# Mutating a minibinder against a DUF1579 domain-containing protein

The binder covered a largely hydrophobic surface of β-strands, edged with acidic residues, on a DUF1579 domain-containing protein from Gammaproteobacteria. It was a 72-residue helical minibinder that made most of its contacts through its third helix.

Target sequence: MTTGMARLRFMRGEWDVEAHVMGEEGEWTAIPLPKETTILPMLGGACHREEMPVSVDGTTTRLFFSWSYDKYRKVYRMISCDDAEGLMGVLEGNFEDGTETVVISNVNTGTAVLDAMGQPMFFSRLASTKTSADSFTDIVSESCDGGQSWYPVFRAIHTRKLD

Starting binder: MRRAVRKMKKLLRPLPGFDPDSEDPIEQFYRLFAQATPWRLIILRVPLAKLAKEFPEDPEIRAMAREKLGID

All structures and changes in binding described here were predicted by computation, and none was measured. Each trial mutated the current lead and was compared with it. Residues belong to the binder unless marked as the target's.

## Trial 1: p.Gln35Trp and p.Arg40Asn

Gln35 in helix 2 touched target Met121, while Arg40 in helix 3 lay against target Phe122 and formed a salt bridge with target Glu142. The modelled interface deteriorated, and the variant could not be placed reliably. Losing the charge pair may have mattered, as may tryptophan's bulk.

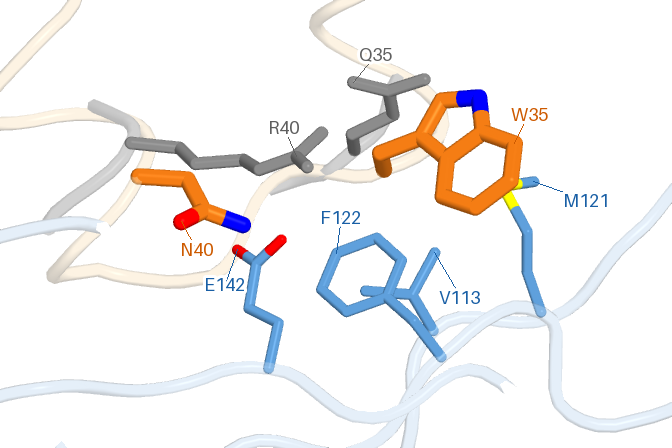
p.Gln35Trp and p.Arg40Asn overlaid on the earlier pose, with old side chains gray, new ones orange, and target Met121, Phe122 and Glu142 blue. The close-ups each come from a single predicted structure, whose polar contacts are dashed; the text goes by what most predictions agree on, which may be fewer bonds.

## Trial 2: p.Phe29Met and p.Arg31Phe

Neither Phe29 nor Arg31, both in helix 2, touched the target consistently. With both replaced, the modelled interface deteriorated and the binder's position became uncertain. The contacts did not explain why.

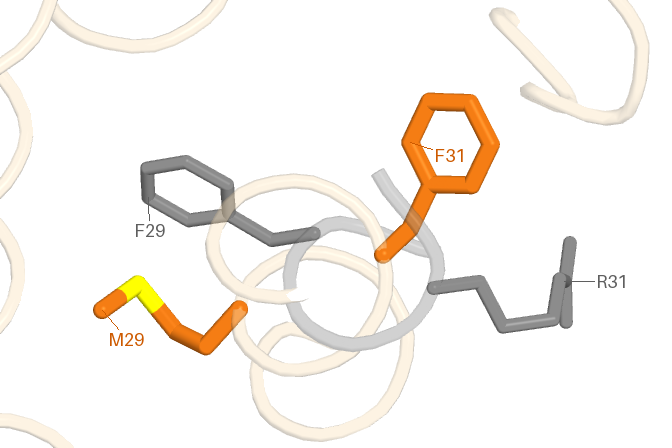
p.Phe29Met and p.Arg31Phe overlaid on the earlier pose, with no target residue nearby.

## Trial 3: p.Lys53Ser

Lys53 in helix 3 rested against target Asp57. Serine made the modelled interface deteriorate, leaving no dependable pose. A long, positive side chain probably suited this acidic loop better than a short, neutral one.

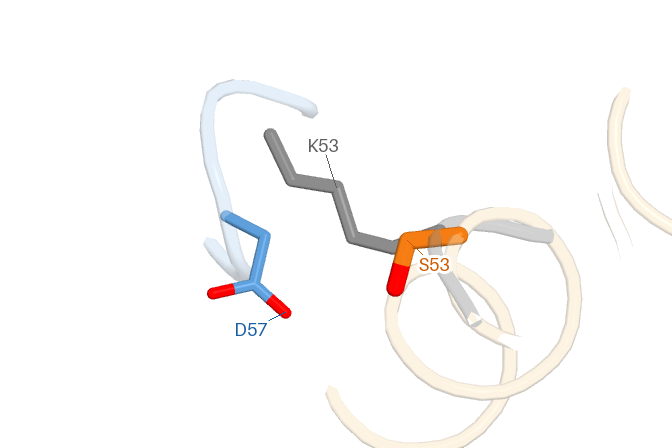
p.Lys53Ser overlaid on the earlier pose beside target Asp57.

## Trial 4: p.Arg45Lys and p.Val46Ser

In helix 3, Arg45 touched target Thr61 and paired with target Asp83, while Val46 met target Leu33. The modelled interface improved, and both mutations were carried forward.

Lys45 lay against target Val54 and Val56 and hydrogen-bonded to target Thr61. Ser46 only grazed target Pro32, and Gln35 gained contact with target Leu114. The slimmer side chains may have let the helix settle better, although their effects were not separated.

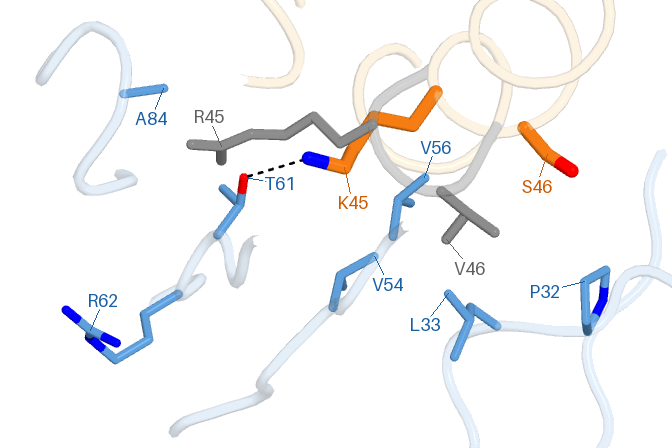
p.Arg45Lys and p.Val46Ser near target Pro32, Leu33, Val54, Val56 and Thr61.

## Trial 5: p.Pro38Tyr

Pro38, at the start of helix 3, nestled against target Leu63, Phe65 and Ser80. The modelled interface deteriorated sharply, and no reliable placement emerged. Tyrosine was probably too large for this spot, and it lacked the backbone rigidity that suits proline to starting a helix.

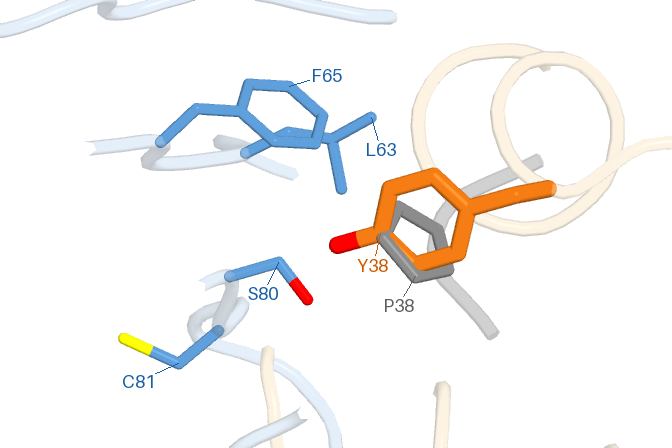
p.Pro38Tyr overlaid on the earlier pose against target Leu63, Phe65 and Ser80.

## Trial 6: p.Arg31Phe and p.Ile42Val

In the current lead, Arg31 touched target Asp115 and Ala116, and Ile42 in helix 3 sat among target Pro34, Leu63 and Phe154. The modelled interface deteriorated greatly, with the pose left in doubt. Valine may have underfilled the hydrophobic patch, or phenylalanine may have suited the aspartate poorly.

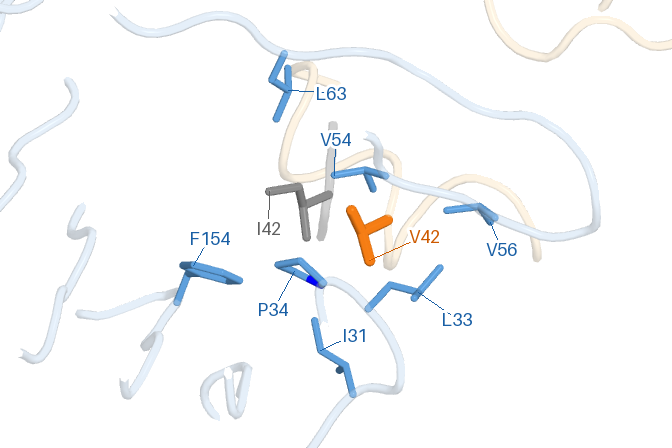
p.Ile42Val among target Pro34, Leu63 and Phe154.

## Trial 7: p.Leu15Phe and p.Arg31Ile

Leu15, in the loop after helix 1, touched target Val153, and Arg31 met target Asp115 and Ala116. A large deterioration of the modelled interface followed, without a trustworthy pose. Every hydrophobic replacement of Arg31 had fared poorly, suggesting a preference for polarity, but each had come with another mutation.

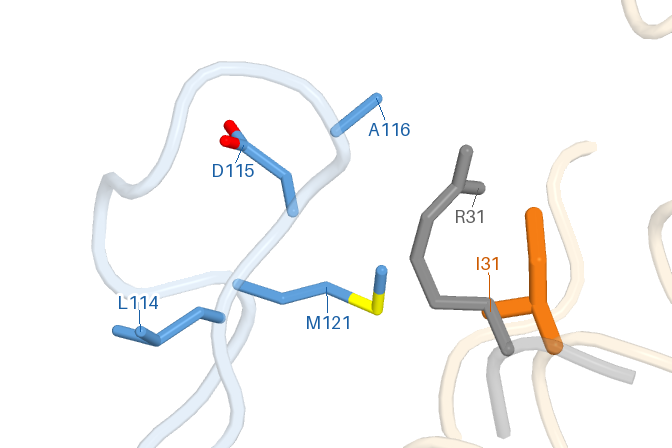
p.Arg31Ile overlaid on the earlier pose near target Asp115 and Ala116.

## Trial 8: p.Arg40His and p.Ala65Ile

Arg40 engaged target Phe122 and Glu142, whereas Ala65 in helix 4 had no lasting target contact. The modelled interface deteriorated severely, and the new contacts were uncertain. Histidine, shorter and mostly neutral, probably could not sustain the salt bridge, though Ile65 might also have disturbed the fold.

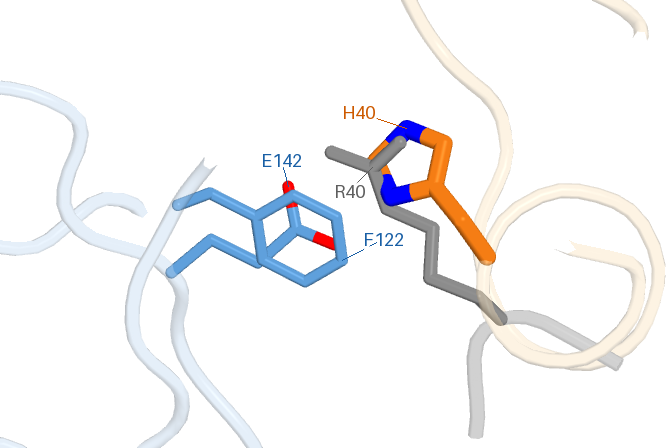
p.Arg40His beside target Phe122 and Glu142.

## Trial 9: p.Pro16Ser and p.Pro47Ile

Loop residue Pro16 touched target Glu142, Tyr151 and Val153, while Pro47 in helix 3 made no consistent target contact. The modelled interface improved greatly, and this variant became the current lead.

Ser16 met target Phe122 and formed both backbone and side-chain hydrogen bonds with target Glu142. Ile47 still lacked a regular partner. Elsewhere, contacts formed with target Met22 and Ile31, while the losses included the salt bridge from Lys68 to target Glu85. Replacing proline frees a backbone NH, which could have helped the loop bond, steadied helix 3, or both.

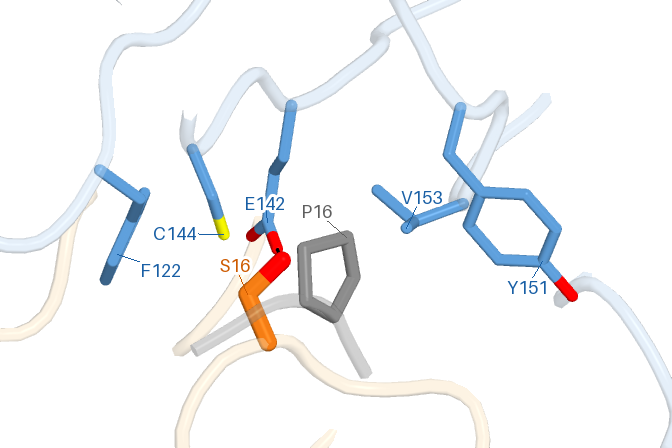
p.Pro16Ser near target Phe122, Glu142, Tyr151 and Val153.

## Trial 10: p.Ile43Leu

Ile43 in helix 3 leaned on target Phe154. The modelled interface was essentially unchanged, so isoleucine stayed. Leu43 reached target Val21 instead, and Ile42 lost touch with target Phe154, suggesting a roughly even exchange of hydrophobic contacts.

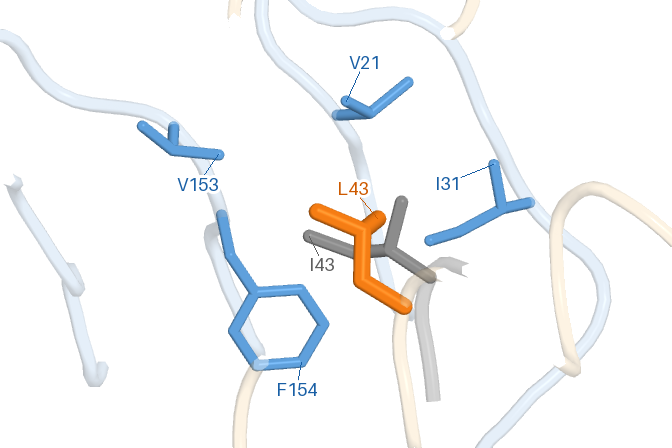
p.Ile43Leu near target Val21 and Phe154.

## Trial 11: p.Ser16Pro and p.Arg40Gln

Ser16 and Arg40 both touched target Phe122 and held target Glu142, through hydrogen bonds and a salt bridge respectively. Changing both made the modelled interface deteriorate sharply.

Pro16 touched target Glu142 and Val153 without hydrogen bonding. Gln40 and Thr37 did hydrogen-bond to that glutamate, but these neutral partners apparently could not replace serine and arginine together.

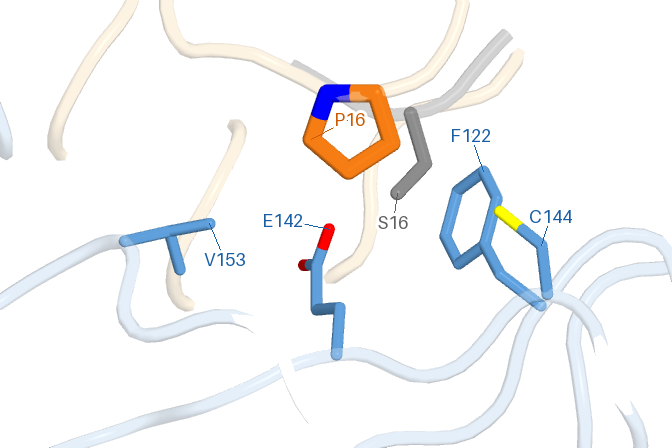
p.Ser16Pro near target Phe122, Glu142 and Val153.

## Trial 12: p.Arg13His

Arg13 in helix 1 formed a salt bridge with target Glu24. With histidine the modelled interface improved, and the mutation was kept.

His13 still touched that glutamate, without the bridge. Lys50 gained a hydrogen bond to the backbone of target Ala30, Pro14 reached target Val153, and Pro38 exchanged target Phe65 for target Cys81. The benefit may have come from this wider resettling.

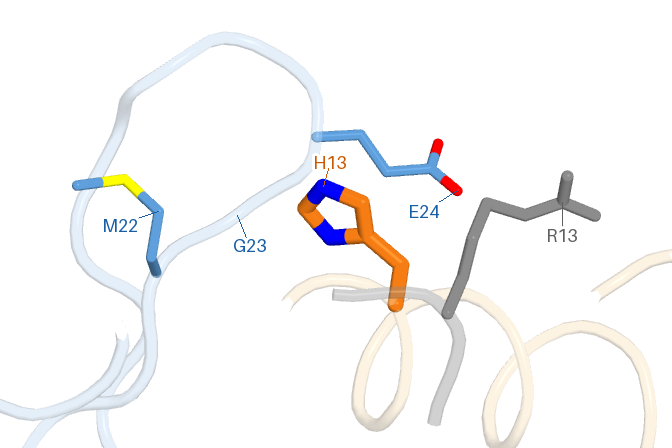
p.Arg13His beside target Met22, Gly23 and Glu24.

## Trial 13: p.Leu11Tyr and p.Leu15Met

Leu11 in helix 1 lightly brushed target Val21 and Thr29, as Leu15 did target Glu142. The modelled interface deteriorated.

Tyr11 packed against target Val21, Thr29 and Ile31, Met15 skimmed target Tyr151, and Lys9 paired with target Glu24. However, Lys10, Pro14 and Ser16 lost contact with target Glu24, Val153 and Phe122 respectively. The added packing may have displaced the neighbouring binder loop.

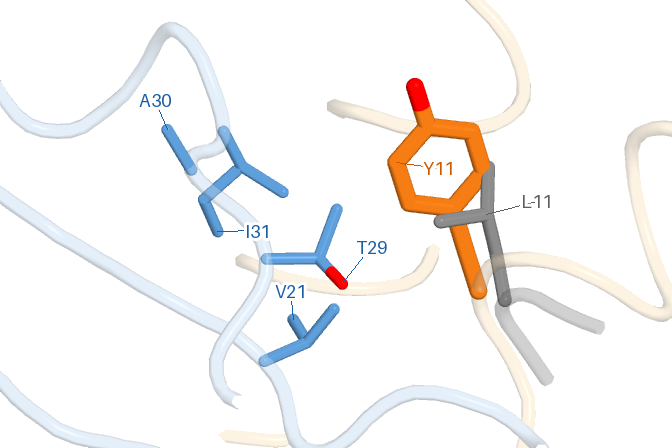
p.Leu11Tyr near target Val21, Thr29 and Ile31.

## Trial 14: p.Trp39Phe

Trp39 in helix 3 sat among target Phe65, Met78, Leu126 and Val140. Phenylalanine improved the modelled interface and joined the current lead.

Phe39 kept those partners and added target Leu91 and Ser124. Lys45 regained target Val54, while Thr37 lost target Phe122. The smaller ring, lacking tryptophan's polar NH, probably fitted this hydrophobic pocket more comfortably.

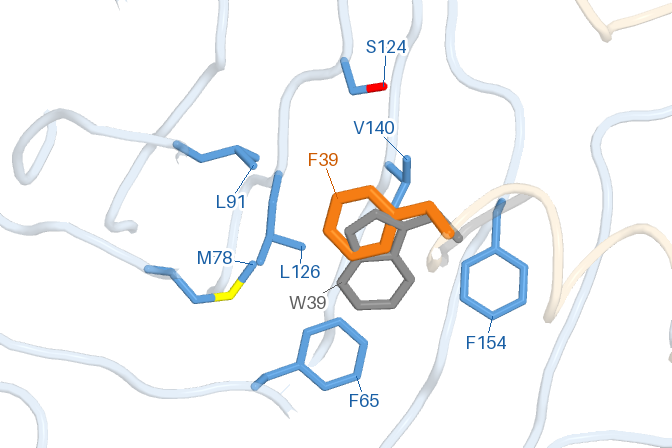
p.Trp39Phe among target Phe65, Met78, Leu91, Ser124, Leu126 and Val140.

## Trial 15: p.Ser16Asn and p.Arg40Leu

Ser16 now hydrogen-bonded to target Glu142 and Tyr151, and Arg40 retained its salt bridge to the same glutamate. The modelled interface deteriorated greatly.

Asn16 kept the bonds to target Glu142 but not to target Tyr151, and Leu40 merely grazed target Phe122. The Lys50 hydrogen bond also disappeared. Removing the glutamate's positive partner was a plausible cause, though asparagine may have contributed.

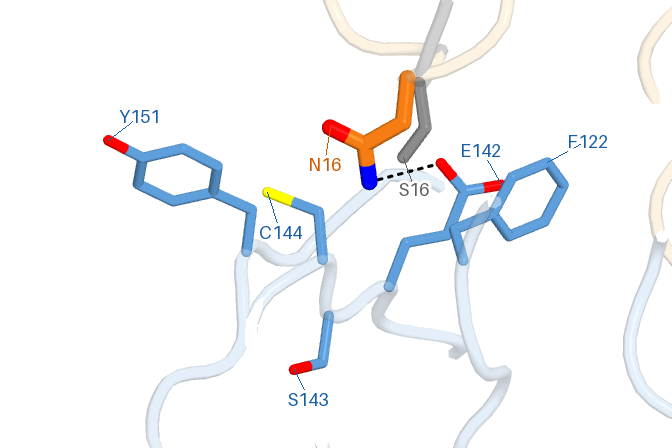
p.Ser16Asn near target Phe122, Glu142, Cys144 and Tyr151.

## Trial 16: p.Lys45Arg

Lys45 lay against target Val54 and hydrogen-bonded to target Thr61. Restoring arginine left the modelled interface about the same, and lysine was retained.

Arg45 kept the hydrogen bond and traded the valine contact for a salt bridge with target Asp83. Either long, positive residue apparently served, hinting that Ser46 had mattered more in trial 4, although the surrounding design had since changed.

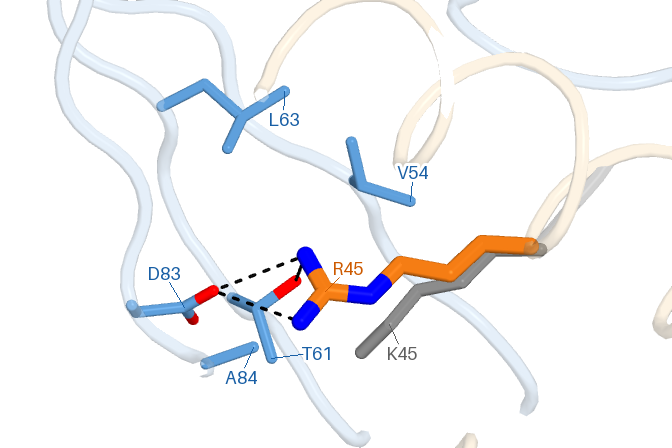
p.Lys45Arg near target Val54, Thr61 and Asp83.

## Trial 17: p.Ile43Val and p.Ser46Ala

Ile43 touched target Phe154, while Ser46 lay against target Ile31 and Leu33 and hydrogen-bonded to the latter's backbone. Trimming both made the modelled interface deteriorate severely.

Val43 and Ala46 kept the same neighbours, but the hydrogen bond vanished and Phe39 lost target Ser124. The missing hydroxyl was a likely cause, with looser packing by valine also possible.

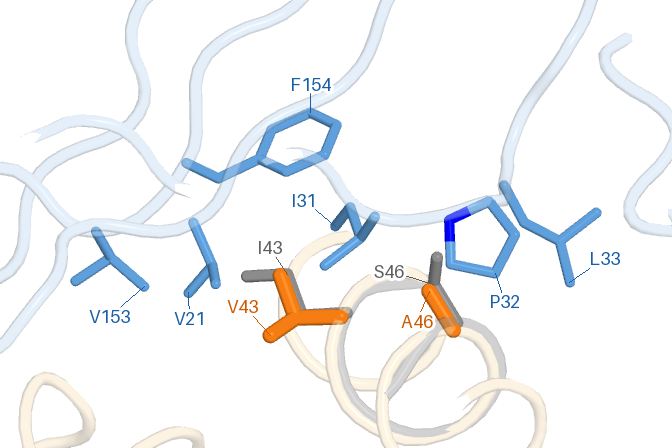
p.Ser46Ala and p.Ile43Val near target Ile31, Leu33 and Phe154.

## The final design

The best design came from trial 14 and carried p.Arg13His, p.Pro16Ser, p.Trp39Phe, p.Arg45Lys, p.Val46Ser and p.Pro47Ile. Its modelled interface had improved greatly over the start and was predicted with confidence.

Final binder: MRRAVRKMKKLLHPLSGFDPDSEDPIEQFYRLFAQATPFRLIILKSILAKLAKEFPEDPEIRAMAREKLGID

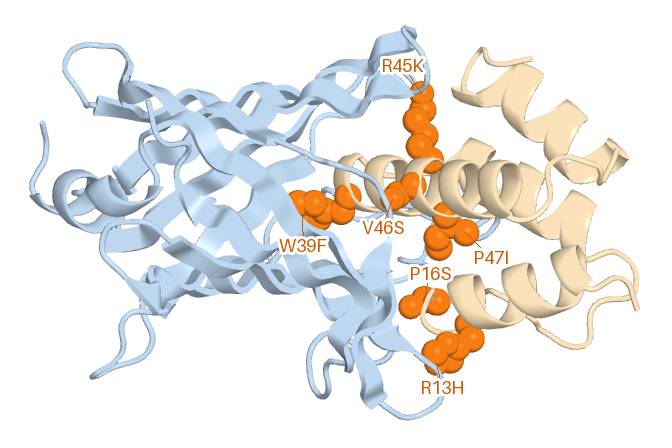
The final complex, with the target pale blue, the binder pale orange and side chains changed from the start as orange spheres.

## What this target wanted from a binder

The predictions favored a hydrophobic face on helix 3, with compact Pro38, phenylalanine over tryptophan at 39, and isoleucines at 42 and 43 against target Phe154. Leucine served about equally at 43.

Around that core, they favored specific polar partners: Ser16 and positively charged Arg40 at target Glu142, the Ser46 hydroxyl at the backbone of target Leu33, and lysine or arginine at 45 beside target Thr61. Histidine was preferred to arginine at 13, and replacing the prolines at 16 and 47 helped as a pair.

The clearest changes to avoid were bulky tyrosine at 38 and serine at 53. The predictions also disfavored replacing Arg31 or Arg40, shortening Ile42 or Ile43, removing the Ser46 hydroxyl, and placing aromatic rings at 11 or 15, though that evidence came only from paired mutations.